# Mutations in a minibinder against the ubiquilin ubiquitin-like domain

The target was the ubiquitin-like domain of *Dictyostelium discoideum* ubiquilin.

Target sequence: VKINIKSSTDNKFDVDVELGITVADFKKVIATKCSIPADQQRIIYSGRILKDHQTLDEIKIQDGHTVHLVKGAAPP

Starting binder sequence: SFKFDIKPTKNKEELIWQGIKIYEDLLKAAKAGELGGATPFDVDDKFEAFADQVGDDNLDEANKALQDLADLAS

Modelled complex:
């Protein structure tokens, strides 16, 4: 399915993923399309920051939905 | 000093966008050492707490948490 990514820098792009993947895997796909490494990504959907262990189908993201991408602090 | 114009709202999208804009400004300031004792980690913590309240539909708490995030600039 296609998920639209809206970053705070006004760069819009989309990724095509299966909804059975984890958020951790989702972040890795996003990293192939932008310069933000997966470990610095904050993904927000429906007001929530998505956690790496969740799957996209647990979150109930659907084809054509939009998530917000924010660059967070670098890991220690 | 930083001063943010926070508009309390029951619209989740407006609320999360306000939080994102404040988060980005504070993160830059924390990395530059301009927030006194607040670190980039502290900014991340406050933003995560705020977003959790938005996601739980606890919008009164989310507006308070947004203020707590913004108060890192004081």
């Amino acid at each position: 399915v296609k998920i639209n990514i809206k970053s705070s820098t006004d760069n819009k792009f989309d990724v095509d993923v299966e909804l059975g993947i984890t958020v951790a895997d989702f972040k890795k796909v996003i990293a192939t399309k932008c310069s933000i490494p997966a470990d610095q990504q904050r993904i927000i959907y429906s007001g929530r920051i998505l956690k790496d262990h969740q799957t996209l189908d647990e979150i109930k993201i659907q084809d054509g939905h939009t998530v917000h991408l924010v660059k967070g602090a670098a890991p220690p | 000093s930083f001063k943010f114009d926070i508009k309390p709202t029951k619209n989740k999208e407006e609320l999360i966008w306000q939080g994102i804009k404040i988060y980005e400004d504070l993160l830059k300031a924390a990395k530059a050492g301009e927030l006194g004792g607040a670190t980039p980690f502290d900014v991340d913590d406050k933003f995560e707490a705020f977003a959790d309240q938005v996601g739980d539909d606890n919008l009164d708490e989310a507006n308070k948490a947004l203020q707590d995030l913004a108060d890192l600039a004081s």

All structures and binding outcomes here were computed predictions, not laboratory measurements.

## Helix 2 and its neighbors in helix 1

P40Y replaced a proline in binder helix 2 that only grazed target Ala73. Predicted affinity was essentially flat, and the parent was retained. Tyr40 packed on Ala73, but so small a loop residue probably offered the ring little to bury.

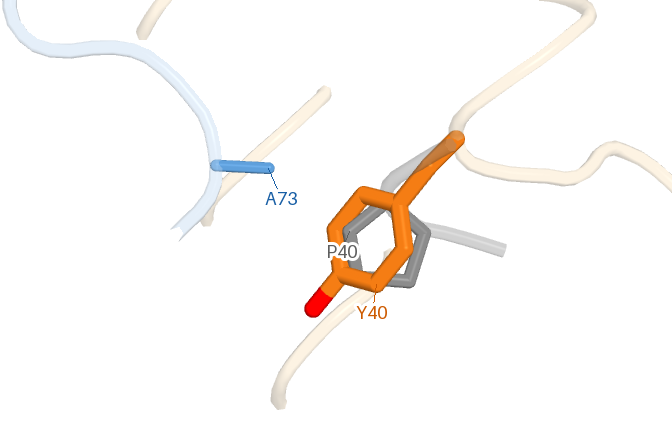
P40Y beside target Ala73, with the old side chain gray, the new one orange and the target blue. These views use one predicted model apiece and draw its polar contacts as dashes; the description keeps to bonds found in a majority of the models.

F41A and A51V changed binder Phe41, which had no steady target contact, and Ala51, which rested on target Ile49. The variant behaved as an improved binder in the prediction and became the parent. Val51 reached target Ile44, Gly47, Arg48 and Ile49. Binder Glu13 gained a salt bridge to target Lys6, while binder Ile16 and Ile20 left target Ile44. Valine plausibly filled space that alanine had left open, although neither mutation was tested alone.

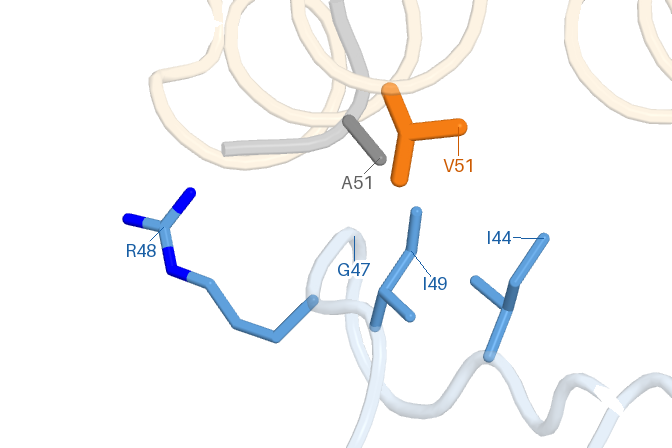
A51V with target Ile44, Gly47, Arg48 and Ile49.

Y23W and V51W altered that valine and helix 1 residue Tyr23, which hydrogen-bonded to target Arg42 and packed on Arg42, Val70 and Gly72. The pair was predicted to underperform the parent by a wide margin and was dropped. No reliable pose emerged. Either tryptophan may have been too bulky for its site.

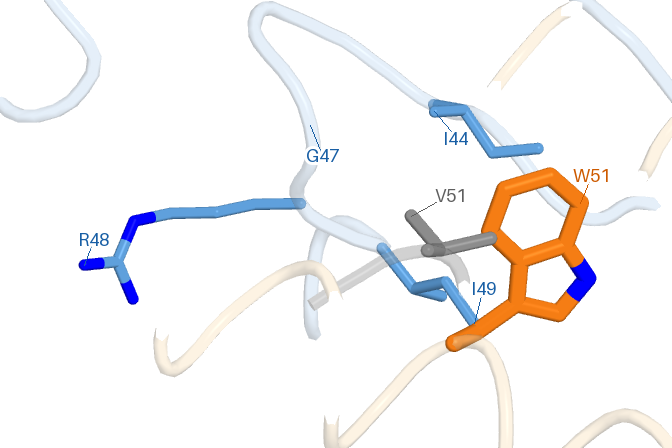
V51W with target Ile44, Gly47, Arg48 and Ile49.

## Helix 1 across the target's strands

I20M changed a binder residue lying against target His68 and Val70. With it introduced, predicted affinity rose, and the variant became the parent. Met20 kept both contacts and added target Ser8 and Ile44, while binder Phe47 gained target Val70. The longer, flexible side chain probably spread over this largely hydrophobic surface better than branched isoleucine.

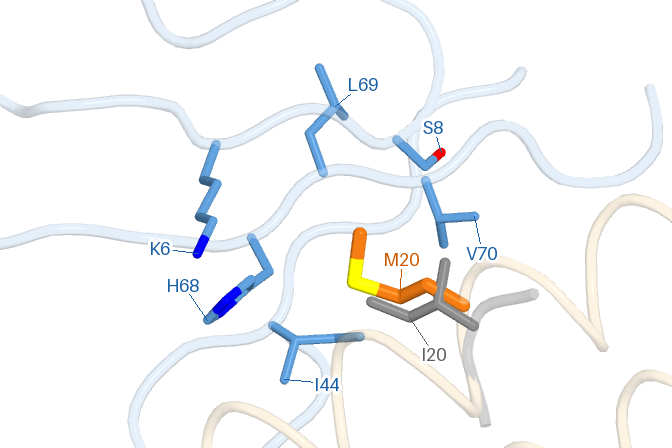
I20M with target Ser8, Ile44, His68 and Val70.

Y23F removed the hydroxyl from binder Tyr23, the hydrogen-bond partner of target Arg42. Carrying this mutation, the binder was expected to trail the parent, so tyrosine stayed. Phe23 still lay on target Val70 and Gly72 but lost both the bond and the packing to Arg42. The hydroxyl therefore seemed to help hold the arginine against the ring.

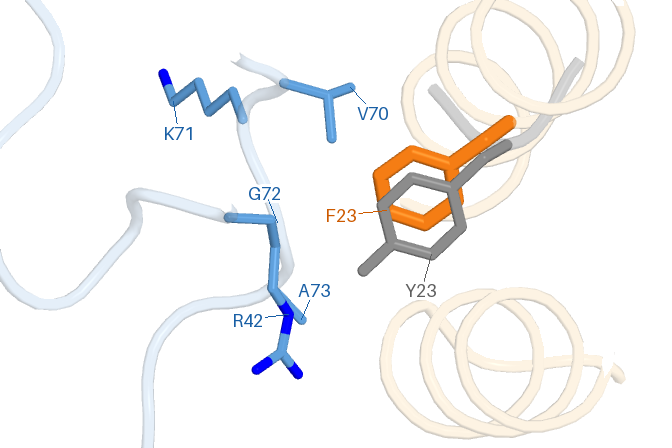
Y23F with target Arg42, Val70 and Gly72.

I16Y enlarged a binder side chain that packed on target His68. Predicted affinity went down, and the parent was kept. Tyr16 touched target Ile44 and hydrogen-bonded to the Gly47 backbone, but binder Met20 lost target Ile44 and binder Trp17 lost target Ser7. The ring may have gained its contacts at its neighbors' expense.

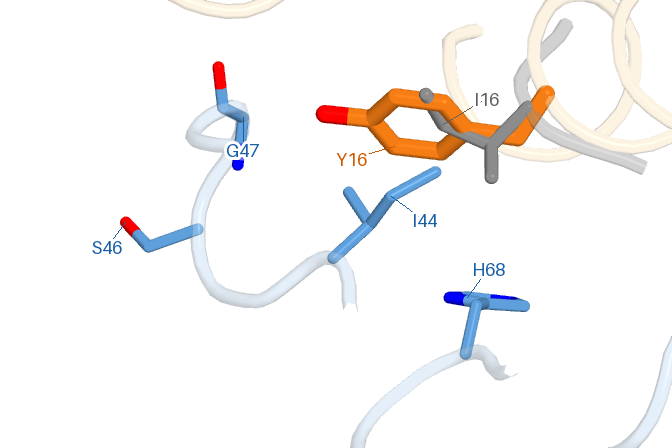
I16Y with target Ile44, Gly47 and His68.

## Around target Gly47 and Arg42

G55D and N63M replaced binder Gly55, which skimmed target Ser46, Gly47 and Arg48, and Asn63, a helix 3 residue without steady target contact. The variant was modelled as a severely compromised binder and was discarded. Its pose was too uncertain to interpret. One possibility was that the target loop left no room for a side chain at position 55, even an acidic one near an arginine.

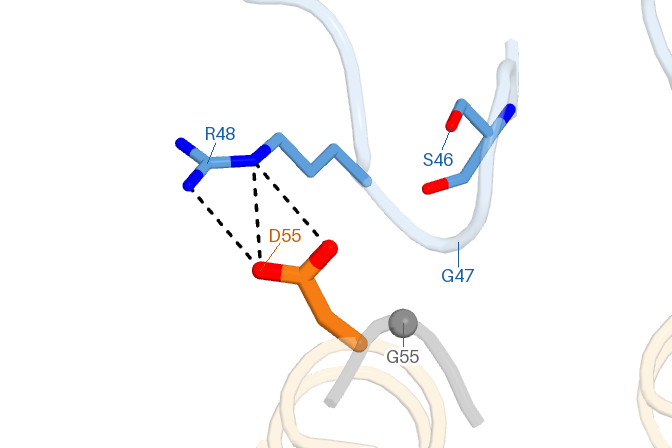
G55D with target Ser46, Gly47 and Arg48.

Y23K exchanged the binder ring that lay on target Arg42, Val70 and Gly72 for lysine. In predicted binding it stood below the parent and was not kept. Lys23 still touched Val70 but put a positive charge near Arg42, and the salt bridge from binder Glu13 to target Lys6 disappeared. Repulsion and lost ring packing likely both contributed.

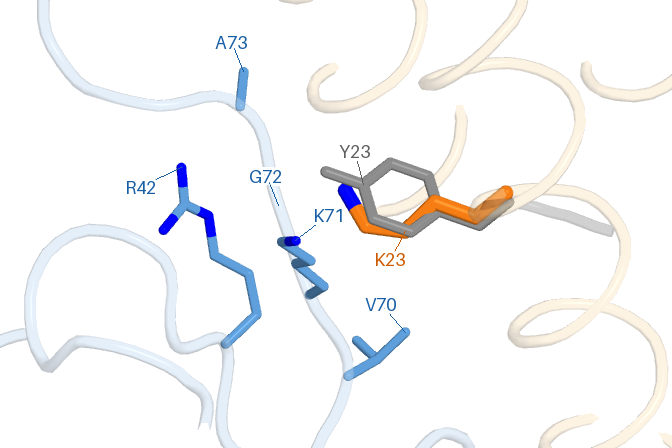
Y23K with target Arg42, Val70 and Gly72.

I16K, F47E, E48D and V51I came together. Binder Ile16 had touched target His68, Phe47 had covered target Ile44, Ile49 and Val70, Glu48 had formed a salt bridge with target Arg42, and Val51 had sat against the target's Gly47 loop. With these introduced, predicted affinity fell steeply, and the parent remained. The binder could not be placed with confidence. A charge replacing Phe47 on hydrophobic surface was a plausible cause, but was not isolated.

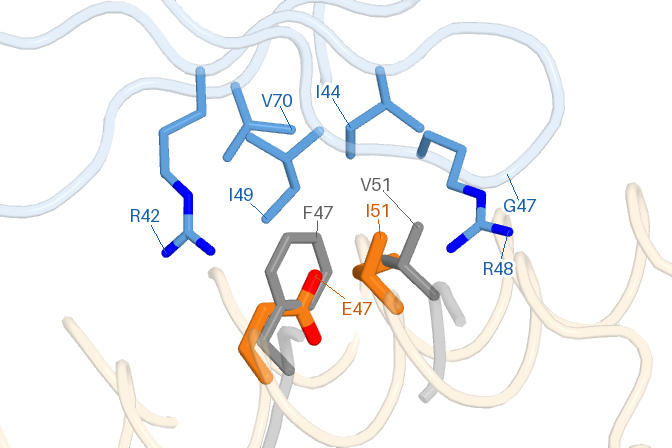
V51I and F47E with target Arg42, Ile44, Ile49 and Val70.

## Target Val70 and the C-terminal tail

I16A and L27Y shortened binder Ile16, next to target His68, and enlarged binder Leu27, which lay on target Gly72 and Ala73. With both included, the binder was expected to fall far behind the parent, and neither was retained. There was no dependable pose to show whether lost packing or crowding at the tail was responsible.

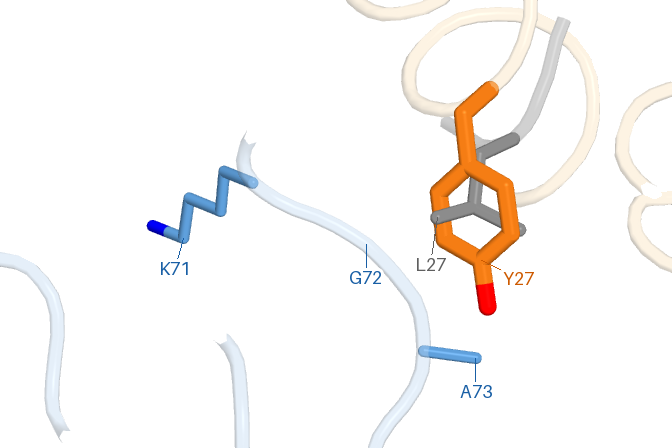
L27Y with target Lys71, Gly72 and Ala73.

D44Q neutralized binder Asp44, which formed a salt bridge from helix 2 to target Arg42. Computed affinity was down, so aspartate stayed. Gln44 instead packed on target Ala73 and bonded to its backbone. Binder Tyr23 traded its hydrogen bond with target Arg42 for one with the Lys71 backbone, and binder Met20 lost target Ile44. The charge may have helped position this parent around the arginine.

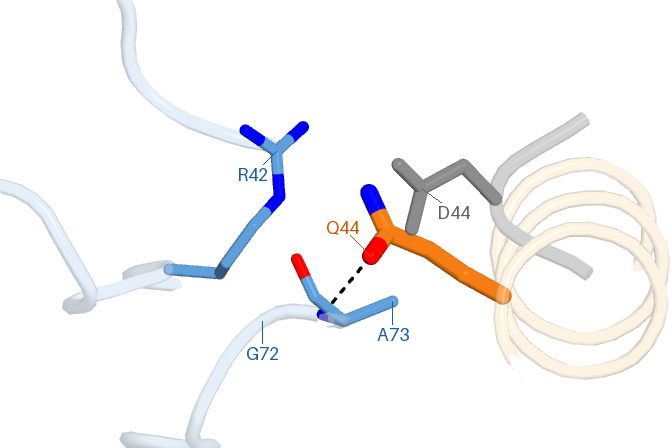
D44Q with target Arg42, Gly72 and Ala73.

M20V shortened the binder methionine spanning target Ser8, Ile44, His68 and Val70. The variant behaved as a weaker binder in the prediction and was set aside. Val20 reached only target Val70, which binder Phe47 no longer touched. As with the original isoleucine, a branched side chain apparently lacked the reach of methionine.

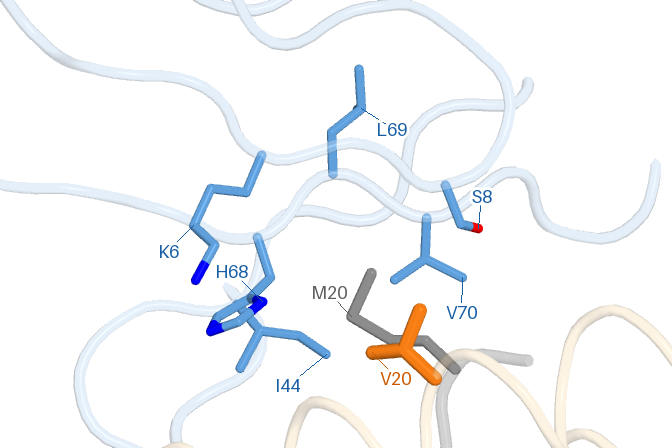
M20V with target Ser8, Ile44, His68 and Val70.

L27I and K31E altered binder helix 1, where Leu27 packed on target Gly72 and Ala73 and Lys31 had no stable partner. The pair was predicted to outperform the parent and was carried forward. Ile27 kept the leucine's contacts, while Glu31 packed on target Ala73 and hydrogen-bonded to the Ala74 backbone. Binder Pro40 also settled against Ala73. A firmer hold on the tail probably explained the gain, though the two mutations were not separated.

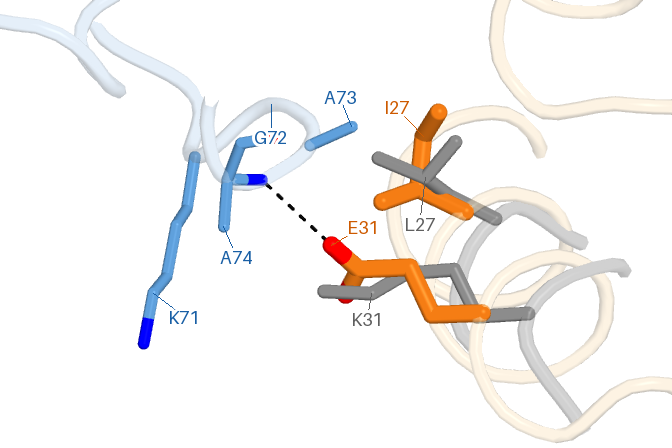
L27I and K31E with target Gly72, Ala73 and Ala74.

## The polar rim and adjoining packing

D25E, D45A, E48Q and E61Q changed acidic binder residues. Only Glu48 had steady contacts, packing on target Ile49 and, in this parent, pairing with target Lys51. With the set introduced, predicted affinity rose, and the variant became the parent. Gln48 merely brushed Ile49, the other new residues made no lasting target contact, and binder Val51 lost target Ile44. The contacts did not explain the improvement.

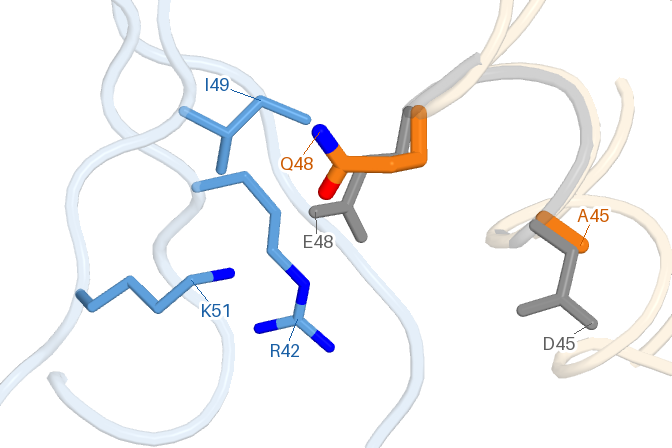
E48Q and D45A with target Arg42, Ile49 and Lys51.

Y23I replaced binder Tyr23, which now packed on target Arg42, Val70 and Gly72 without the earlier hydrogen bond. With isoleucine there, the binder was expected to underperform the parent badly, and the mutation was rejected. Ile23 scarcely reached Val70. Binder Trp17 lost target Ser7 and Ser8, and binder Met20 lost target Ile44, although binder Glu24 gained target Lys71 and Asp44 regained its salt bridge. The ring probably helped seat helix 1 as a whole.

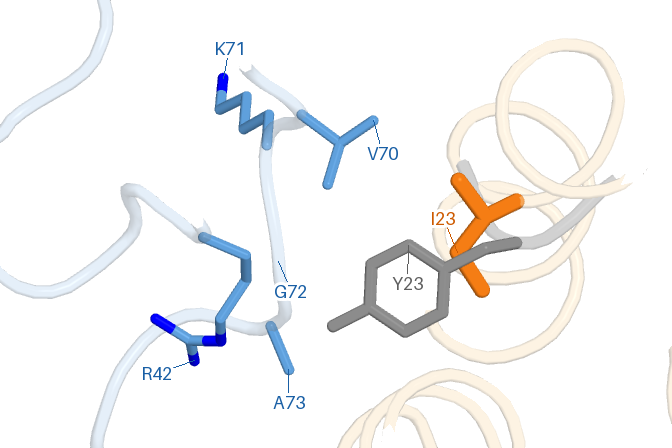
Y23I with target Arg42, Val70 and Gly72.

E13Q, I16M, D44I and D56P spanned both contacting helices. Binder Glu13 had hydrogen-bonded to target His68, Ile16 now lay on target Ile44, Asp44 only grazed target Arg42, and Asp56 formed a salt bridge with target Arg48. Predicted affinity was sharply down, and the parent was kept. The binder took a different pose, with Gln13 at target Ser8 and Lys71, Met16 on target Val70, and its own Ile44 on target Gly47 and Arg48. Pro56 had no steady contact. Lost polar anchors, or strain from proline in a helix, may have prompted the shift.

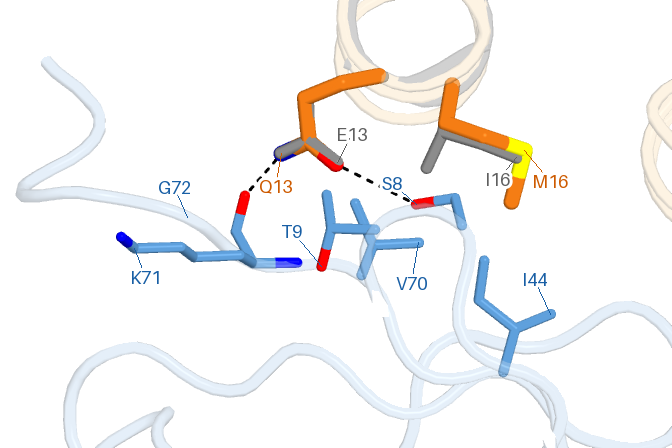
E13Q and I16M, with the old binder laid onto the new pose, near target Ser8, Ile44, Val70 and Lys71.

## The whole interface

The best design carried I20M, D25E, L27I, K31E, F41A, D45A, E48Q, A51V and E61Q. It was predicted to bind far better than the starting design, and its interface was modelled with confidence.

Final binder sequence: SFKFDIKPTKNKEELIWQGMKIYEELIKAAEAGELGGATPADVDAKFQAFVDQVGDDNLDQANKALQDLADLAS

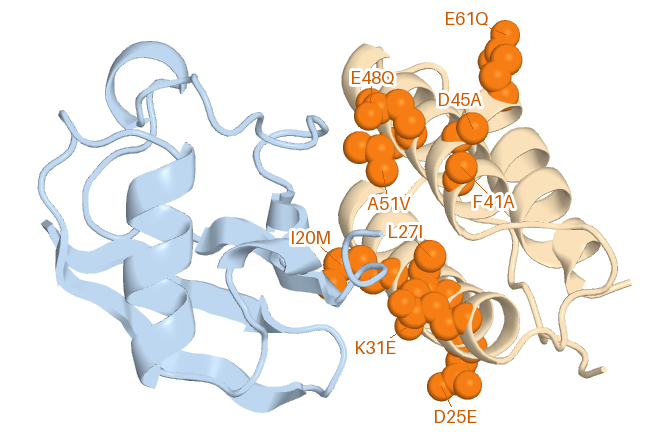
The final complex, with the target pale blue, the binder pale orange and side chains that differ from the start as orange spheres.

The predictions favored hydrophobic cover over target Ile44, Ile49, His68 and Val70, supplied by binder Ile16, a long and flexible Met20, aromatic Phe47 and compact Val51. Beside target Arg42, they preferred tyrosine at binder position 23 to phenylalanine, lysine or isoleucine. At the edges, the favored design placed Trp17 by target Ser8 and Ile27 and Pro40 on the tail. Its acidic residues Glu13, Glu24, Glu31 and Asp56 met target His68, Ser8, the Ala74 backbone and Arg48, respectively.

The predictions disfavored positive charge near target Arg42 and, in the binder, a short side chain at position 20, tyrosine at 16 and glutamine in place of a salt-bridged Asp44. Tryptophan at 23 or 51, tyrosine at 27, acids at 47 or 55 and proline at 56 also warranted caution, although each appeared only alongside other mutations.